Student: The target is a DUF4240 domain-containing protein from Thermoactinomycetaceae.

Target sequence: MLAEWLITEYEQNGHLAAEGEVYLPVSAIHEFVKDCVDLNIAIIGLDYVLKQDENFYIRLNSLDCSEILASFTDWNSLVEYCNHIVLSNIEGEQTSENMEYFIPIMIEEFNWRISHLL

Starting antibody Fv: VH: QVQLVQSGAEVKKPGSSVKVSCKASGGTYSSKLVSWVRQAPGQGLEWMGGIIDIYGTPNYAQKFQGRVTITADESTSTAYMELSSLRSEDTAVYYCARVLRRARGFYLDFHDVIAIWGQGTTVTVSS VL: QSALTQPASVSASPGQSITISCTGTSSNVGYGNYVSWYQQHPGKAPKLLIFDVWRRVSGVSHRFSGSKSGNTASLTISGLQAEDEADYYCSSYTRDKKWVFGTGTKVTVL

Structure prediction before any mutation:
């Protein structure tokens, strides 16, 4: 999928977790969101990852566009809405030195169509 | 950060009903996803039901189907759990909890996490 | 519909490591299902420690870790401390949008 390819473009300065999950560098978060907009990929959730020594911690952040996916009938409108909410969350998020990574939750049009019951 | 504040303790007679409230404040305010979990004295946690979507759709544990009603009022950011036909074994602490919805990777395999808990409401059923 | 199976109690001395098991079926713990872990001190509401099997919540001690193998999830507490004395519950979220909790484990620090 296009979203999986996009993640591989950012993993150079990221972290590959033992379960195969990729933590993306927060320094690239704005560029990553811009690429999602350009590729018409929706970001429906975002978690920040804190690193202290060798340990990782998930900031339980409740950014969640998943509840409204069924209210859209147009994919482009859905992408625009969700990714705008993500950008607003990023601007409002209080950062710390040990907040080094993020985990995006992403969907593409195909995923939305097969899960959408409208 | 979201905080959940529940209504005060209640003493009820068998056969009556109780309605517990759960008011949310702070954090994002769009969440209708709530779960109700109870704990009888000296016992474990038991899921009762919750609201599972933005439309307010309830989902109940089979054990409580027909006796429990879970609702939410968006204008006051308050959820409610009403349990009818009370029995002595319904004596418990009743918790509300905020549920966070999560998607797994790229496959829209949604799963939910009970994340933030209210302080609990003690309901005592005695004759 | 059955509660997930946990040992009723586990005890160890300060500084030791313990592991609490949570056993279910392929439909609730095994396969690709997710498990969460909660800590509950007496008189307090439960507190989320771990979700998605291994993801530690910010603010939770690094001494807590989660794993899963087959139909059994595990919570490990390393470097056991007095404040770890509490009840611990696992839970899973099923595809019919329902929850099941484990039977609970009382941890005693000797």
């Amino acid at each position: 999928m296009l979203a999986e390819w996009l993640i591989t473009e950012y993993e150079q300065n990221g972290h590959l977790a033992a379960e195969g999950e990729v933590y993306l560098p927060v320094s690239a978060i704005h560029e990553f969101v811009k690429d999602c907009v350009d590729l018409n990929i929706a970001i429906i959730g975002l978690d920040y990852v804190l690193k202290q020594d060798e340990n990782f911690y998930i900031r339980l952040n409740s950014l969640d566009c998943s509840e409204i996916l069924a209210s859209f009938t147009d994919w482009n409108s859905l992408v625009e809405y969700c990714n705008h909410i993500v950008l607003s969350n990023i601007e409002g998020e209080q950062t710390s030195e040990n907040m080094e990574y993020f985990i995006p939750i992403m969907i593409e049009e195909f995923n939305w169509r097969i899960s959408h019951l409208l | 950060q979201v905080q959940l504040v529940q209504s005060g303790a209640e003493v009820k007679k068998p056969g009556s009903s109780v309605k517990v409230s759960c008011k949310a404040s702070g954090g994002t305010y769009s969440s209708k996803l709530v779960s109700w979990v109870r704990q009888a004295p000296g016992q474990g946690l038991e899921w009762m039901g919750g609201i599972i979507d933005i439309y307010g759709t309830p989902n109940y544990a089979q054990k409580f189907q027909g006796r429990v009603t879970i609702t939410a009022d968006e204008s006051t950011s308050t959820a409610y759990m009403e349990l009818s036909s009370l029995r002595s074994e319904d004596t418990a602490v009743y918790y509300c909890a905020r549920v966070l919805r999560r998607a797994r990777g790229f496959y829209l395999d949604f799963h939910d996490v009970i994340a933030i808990w209210g302080q609990g409401t003690t309901v005592t059923v005695s004759s | 519909q059955s509660a997930l199976t946990q040992p009723a109690s586990v005890s160890a001395s300060p500084g030791q490591s313990i592991t609490i098991s949570c056993t279910g079926t392929s439909s609730n713990v095994g396969y690709g299902n997710y498990v969460s872990w909660y800590q509950q001190h007496p008189g307090k509401a439960p507190k989320l420690l771990i979700f998605d099997v291994w993801r530690r919540v910010s603010g939770v001690s690094h001494r807590f870790s989660g794993s899963k193998s087959g139909n059994t999830a595990s919570l490990t507490i390393s470097g056991l401390q007095a404040e770890d004395e509490a009840d611990y519950y696992c839970s899973s979220y099923t595809r019919d949008k329902k929850w099941v909790f484990g039977t609970g484990t009382k941890v005693t620090v000797l």

Tutor: All structures and binding effects here are predictions from modelled interfaces, not measurements.

Student: Numbering each chain sequentially, what does VH R101→N do in the first round?

Tutor: Predicted binding is unchanged, so the starting design remains the baseline. In CDR-H3, R101 rests against target S66, while the shorter asparagine only grazes target D64 and S66. VH I54 picks up contact with target S66, and VL H62 loses target Y57. The arginine seems dispensable here.

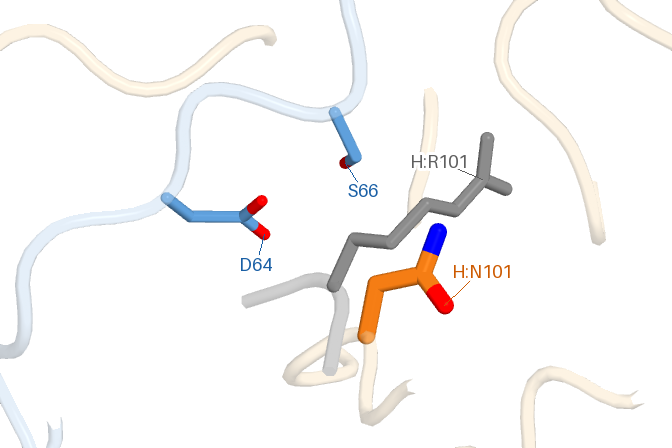
VH R101→N near target D64 and S66, with the old side chain gray, the new one orange and target residues blue. Each close-up shows one of several predicted models, with close polar atoms joined by dashes; the text follows the consensus of the predictions, so the two can differ.

Student: What about VH F106→L, further along that loop?

Tutor: The modelled interface holds level, and the baseline stands. F106 lies against target E4 and makes a backbone hydrogen bond to target N111. Leucine loses that bond but touches both A3 and E4 on the target's first helix, so a smaller hydrophobic side chain apparently serves about as well.

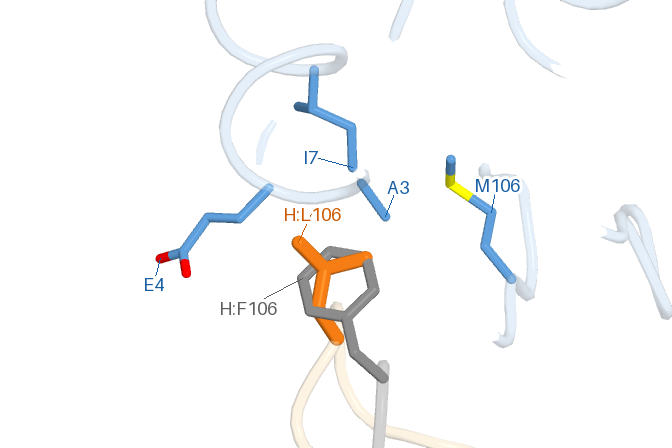
VH F106→L with target A3, E4, I7 and M106.

Student: And VH R101→S together with VL R56→Y?

Tutor: The pair comes out behind in the prediction and is dropped. VL R56, in CDR-L2, normally lies along a target strand, hydrogen-bonding to the backbone of F56, touching Y57 and pairing backbone to backbone with I58. The variant has no reliable modelled pose, so its contacts cannot explain the result. Since VH 101 tolerates asparagine, I suspect the bulky tyrosine, but neither replacement is isolated.

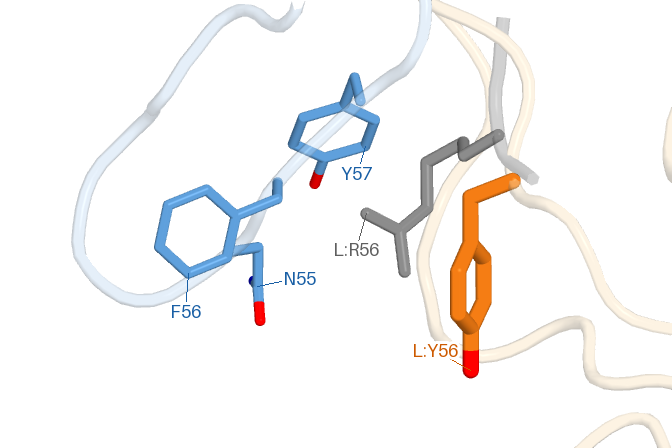
VL R56→Y with target N55, F56 and Y57.

Student: Suppose VL R56→S comes with VL V57→T.

Tutor: Predicted affinity falls, so neither is kept. Serine preserves the backbone pairing with target I58 but gives up the contacts with target F56 and Y57. Threonine, like the valine before it, only skims target Y57, I58 and L60. The lost contacts could matter, as could a new hydroxyl near that hydrophobic patch.

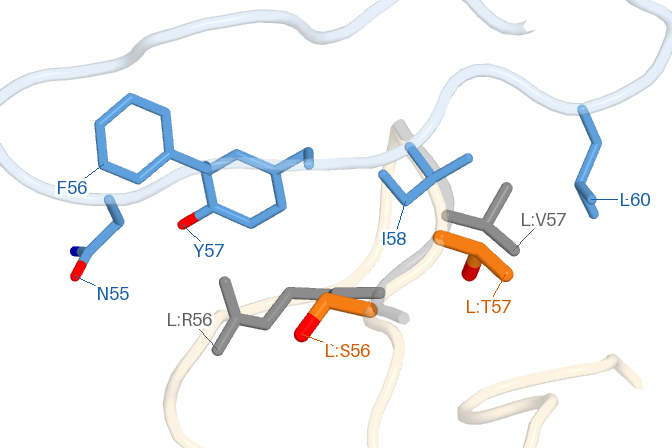
VL R56→S and V57→T with target N55, F56, Y57, I58 and L60.

Student: How does VH K32→Y fare with VL F51→A?

Tutor: It ties with the baseline in the prediction and is not adopted. In CDR-H1, K32 brushes target E67, whereas tyrosine finds no lasting contact. The framework residue VL F51 covers target I58 and L60, and alanine hardly reaches L60. Meanwhile VH R101 gains contact with target D64 and a salt bridge to target E67, which may offset the lost packing.

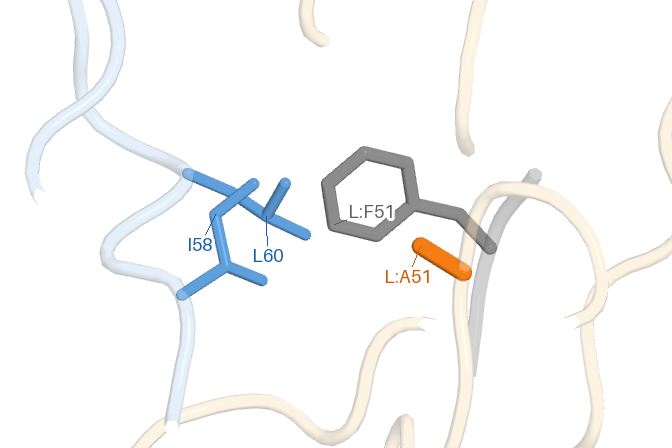
VL F51→A with target I58 and L60.

Student: What happens with VH F110→S alone?

Tutor: The modelled interface deteriorates, and phenylalanine stays. Its ring, in CDR-H3, sits against target I44 and S66, while serine has no steady contact with the target. A small polar side chain probably leaves the hydrophobic surface of I44 uncovered, and a new contact between VH R101 and target D64 does not make up for it.

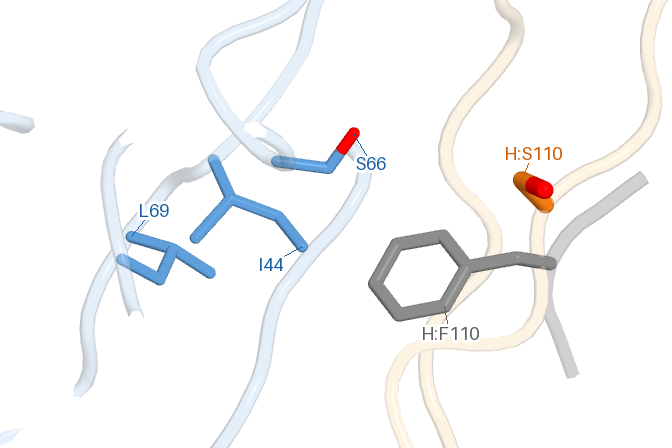
VH F110→S with target I44, S66 and L69.

Student: Next is VH L100→F with VH R102→K.

Tutor: Predicted affinity stays about the same, and so does the baseline. L100 touches target L60 and S62, but phenylalanine keeps only L60. Lysine at VH 102 retains the arginine's salt bridge to target D47 and adds hydrogen bonds to target S62 and the L60 backbone. VL R55 also reaches target D47, and VH A103 meets target I105. The contacts alone don't explain why these additions bring no net gain.

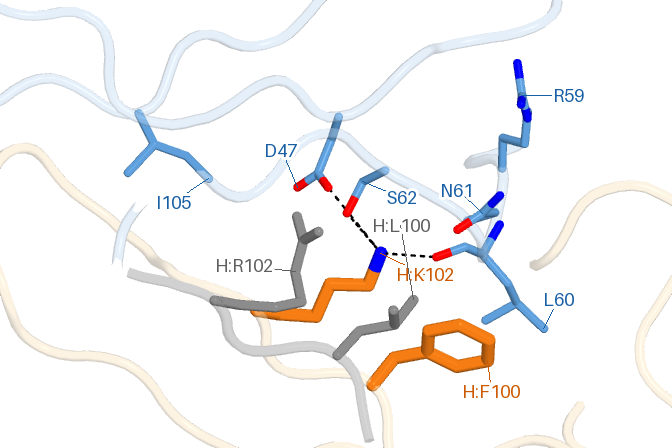
VH R102→K and L100→F with target D47, R59, L60, N61, S62 and I105.

Student: What about VH R98→G plus VH A103→E?

Tutor: Predicted binding is sharply reduced, and both are discarded. In the baseline these CDR-H3 residues make only glancing contact, R98 with target S62 and A103 with target I105. The variant cannot be placed on the target with confidence. Glycine might loosen the base of the loop, or glutamate might push a charge against hydrophobic surface, but this round cannot separate those possibilities.

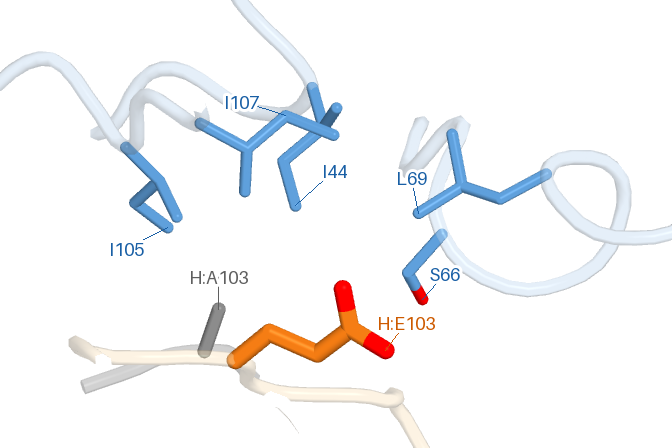
VH A103→E with target I44, S66, L69, I105 and I107.

Student: And VH G105→T with VL S58→R?

Tutor: This variant finishes behind in the prediction, leaving the baseline in place. Threonine, like glycine, only skirts target I105 and M106, now grazing P104 too. In CDR-L2, S58 pairs with the backbone of target I58 and touches target R59. Arginine keeps both, reaches target L50 and forms a salt bridge with target E97, but it also brings positive charge close to target R59. That repulsion is a plausible cost, as is losing glycine's flexibility in CDR-H3.

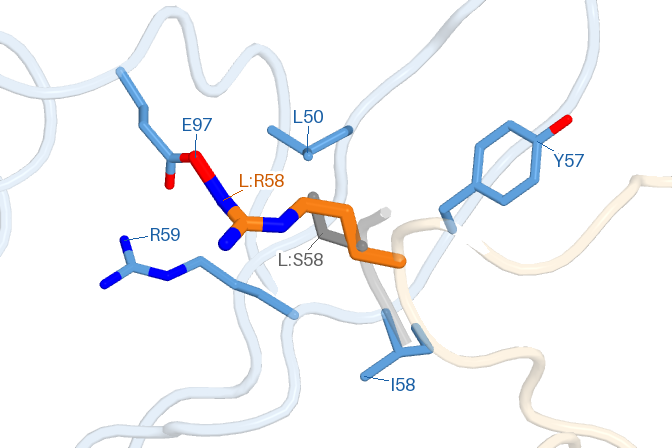
VL S58→R with target L50, Y57, I58, R59 and E97.

Student: What does VH L100→K do by itself?

Tutor: Predicted affinity rises, and this becomes the baseline. Where leucine simply leans on target L60 and S62, lysine forms a salt bridge with target D47 and hydrogen-bonds to S62 and the L60 backbone. An acid flanked by hydrogen-bond acceptors suits an amino group. Lysine at VH 102 finds the same partners in round seven without a gain, so the advantage may lie in filling this site from position 100 while keeping R102.

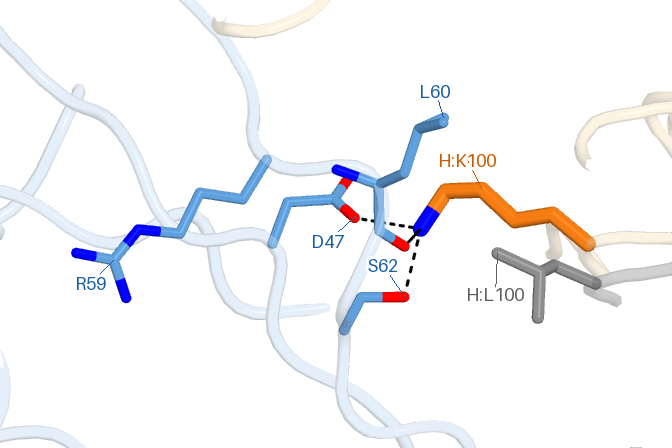
VH L100→K with target D47, R59, L60 and S62.

Student: Building on that, what about VH R98→K and VL S58→E?

Tutor: The modelled interface improves, and both join the baseline. Neither arginine nor lysine at VH 98 holds a steady target contact. Glutamate at VL 58 keeps the backbone pairing with target I58, adds packing against target L50 and forms a salt bridge with target R59. VH K100 and R101 also settle against target L60 and S66, respectively. Given arginine's showing at VL 58, charge matching is the likeliest explanation, although VH K98 could contribute indirectly.

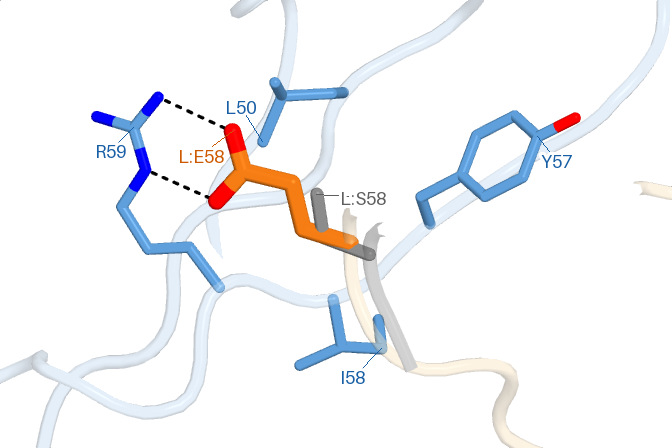
VL S58→E with target L50, Y57, I58 and R59.

Student: Now take VH Y29→D with VL R56→S.

Tutor: The prediction shows no real change, so neither carries forward. In CDR-H1, Y29 lightly touches target D64 and I68, and aspartate has no stable contact. Serine at VL 56 loses the hydrogen bond to target F56 and keeps the pairing with target I58, but unlike in round four it still touches target Y57. VH A115 gains target L60, while the previous round's extra packing by VH K100 and R101 disappears. The bond to F56 therefore looks expendable in this setting.

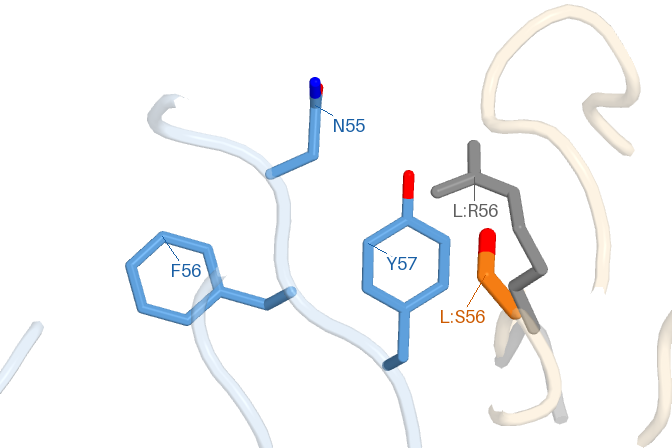
VL R56→S with target N55, F56 and Y57.

Student: What does VH F110→W give?

Tutor: Predicted binding is essentially unchanged, and the baseline keeps phenylalanine. In this baseline F110 rests only against target S66. Tryptophan reaches target I44 as well, while VH R101 loses target S66. The site seems to have room for the larger ring without rewarding it on its own.

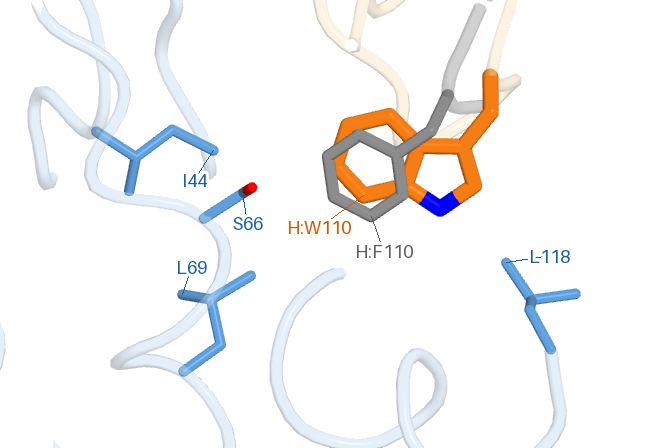
VH F110→W with target I44, S66, L69 and L118.

Student: And VH F110→W combined with VL R56→I?

Tutor: Together they come out ahead in the prediction and form the new baseline. Tryptophan now spans target I44, S66 and I105. Isoleucine gives up the hydrogen bond to target F56 but keeps contact with Y57 and the pairing with I58. Some packing by VH K100, R101 and F106 is lost. Since tryptophan alone makes no difference, the gain points to isoleucine or to the combination. A hydrophobic, beta-branched residue plausibly suits a strand-like stretch beside an aromatic ring.

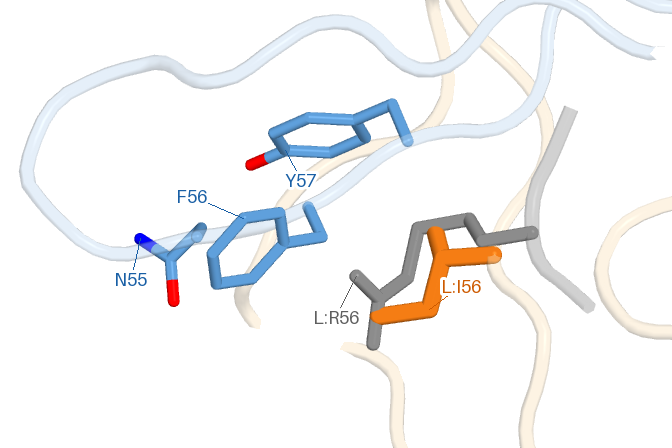
VL R56→I with target N55, F56 and Y57.

Student: Which design is best overall?

Tutor: That last one, carrying VH R98→K, L100→K and F110→W with VL R56→I and S58→E. Its modelled interface is confident, and its predicted binding is far better than the starting design's.

Final sequence: VH: QVQLVQSGAEVKKPGSSVKVSCKASGGTYSSKLVSWVRQAPGQGLEWMGGIIDIYGTPNYAQKFQGRVTITADESTSTAYMELSSLRSEDTAVYYCAKVKRRARGFYLDWHDVIAIWGQGTTVTVSS VL: QSALTQPASVSASPGQSITISCTGTSSNVGYGNYVSWYQQHPGKAPKLLIFDVWRIVEGVSHRFSGSKSGNTASLTISGLQAEDEADYYCSSYTRDKKWVFGTGTKVTVL

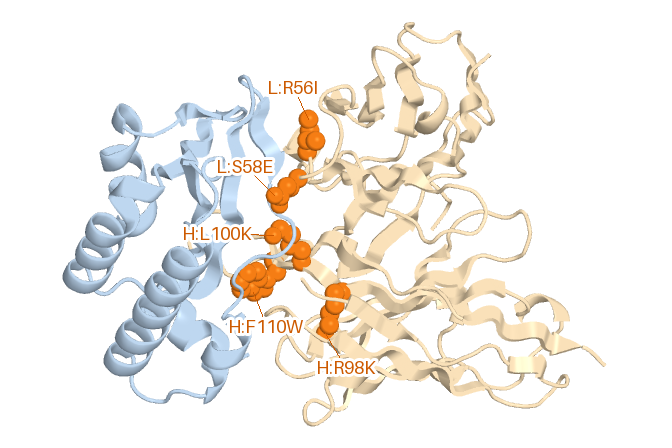
The whole final complex, with the target pale blue, the binder pale orange and side chains that differ from the start as orange spheres.

Student: So what does this target want from a binder?

Tutor: The predictions favor an interface carried by CDR-H3 and CDR-L2. In CDR-H3, they favor lysine at VH 100, engaging target D47, S62 and the L60 backbone, with R102 also on D47. VH 110 calls for a large aromatic against target I44 and S66, while VH 106 accepts phenylalanine or leucine near the target's first helix.

In CDR-L2, they favor preserving the backbone pairing of VL 56 and 58 with target I58. Isoleucine at VL 56 lies against target Y57, alongside tryptophan at VH 110 in the best design, and glutamate at VL 58 complements target R59. VL R55 retains its salt bridge to target E21.

The clearest thing to avoid is a small polar residue at VH 110. With less certainty, because they appear only in pairs, the predictions also disfavor positive charge at VL 58, tyrosine at VL 56, threonine at VL 57 and especially glycine at VH 98 combined with glutamate at VH 103.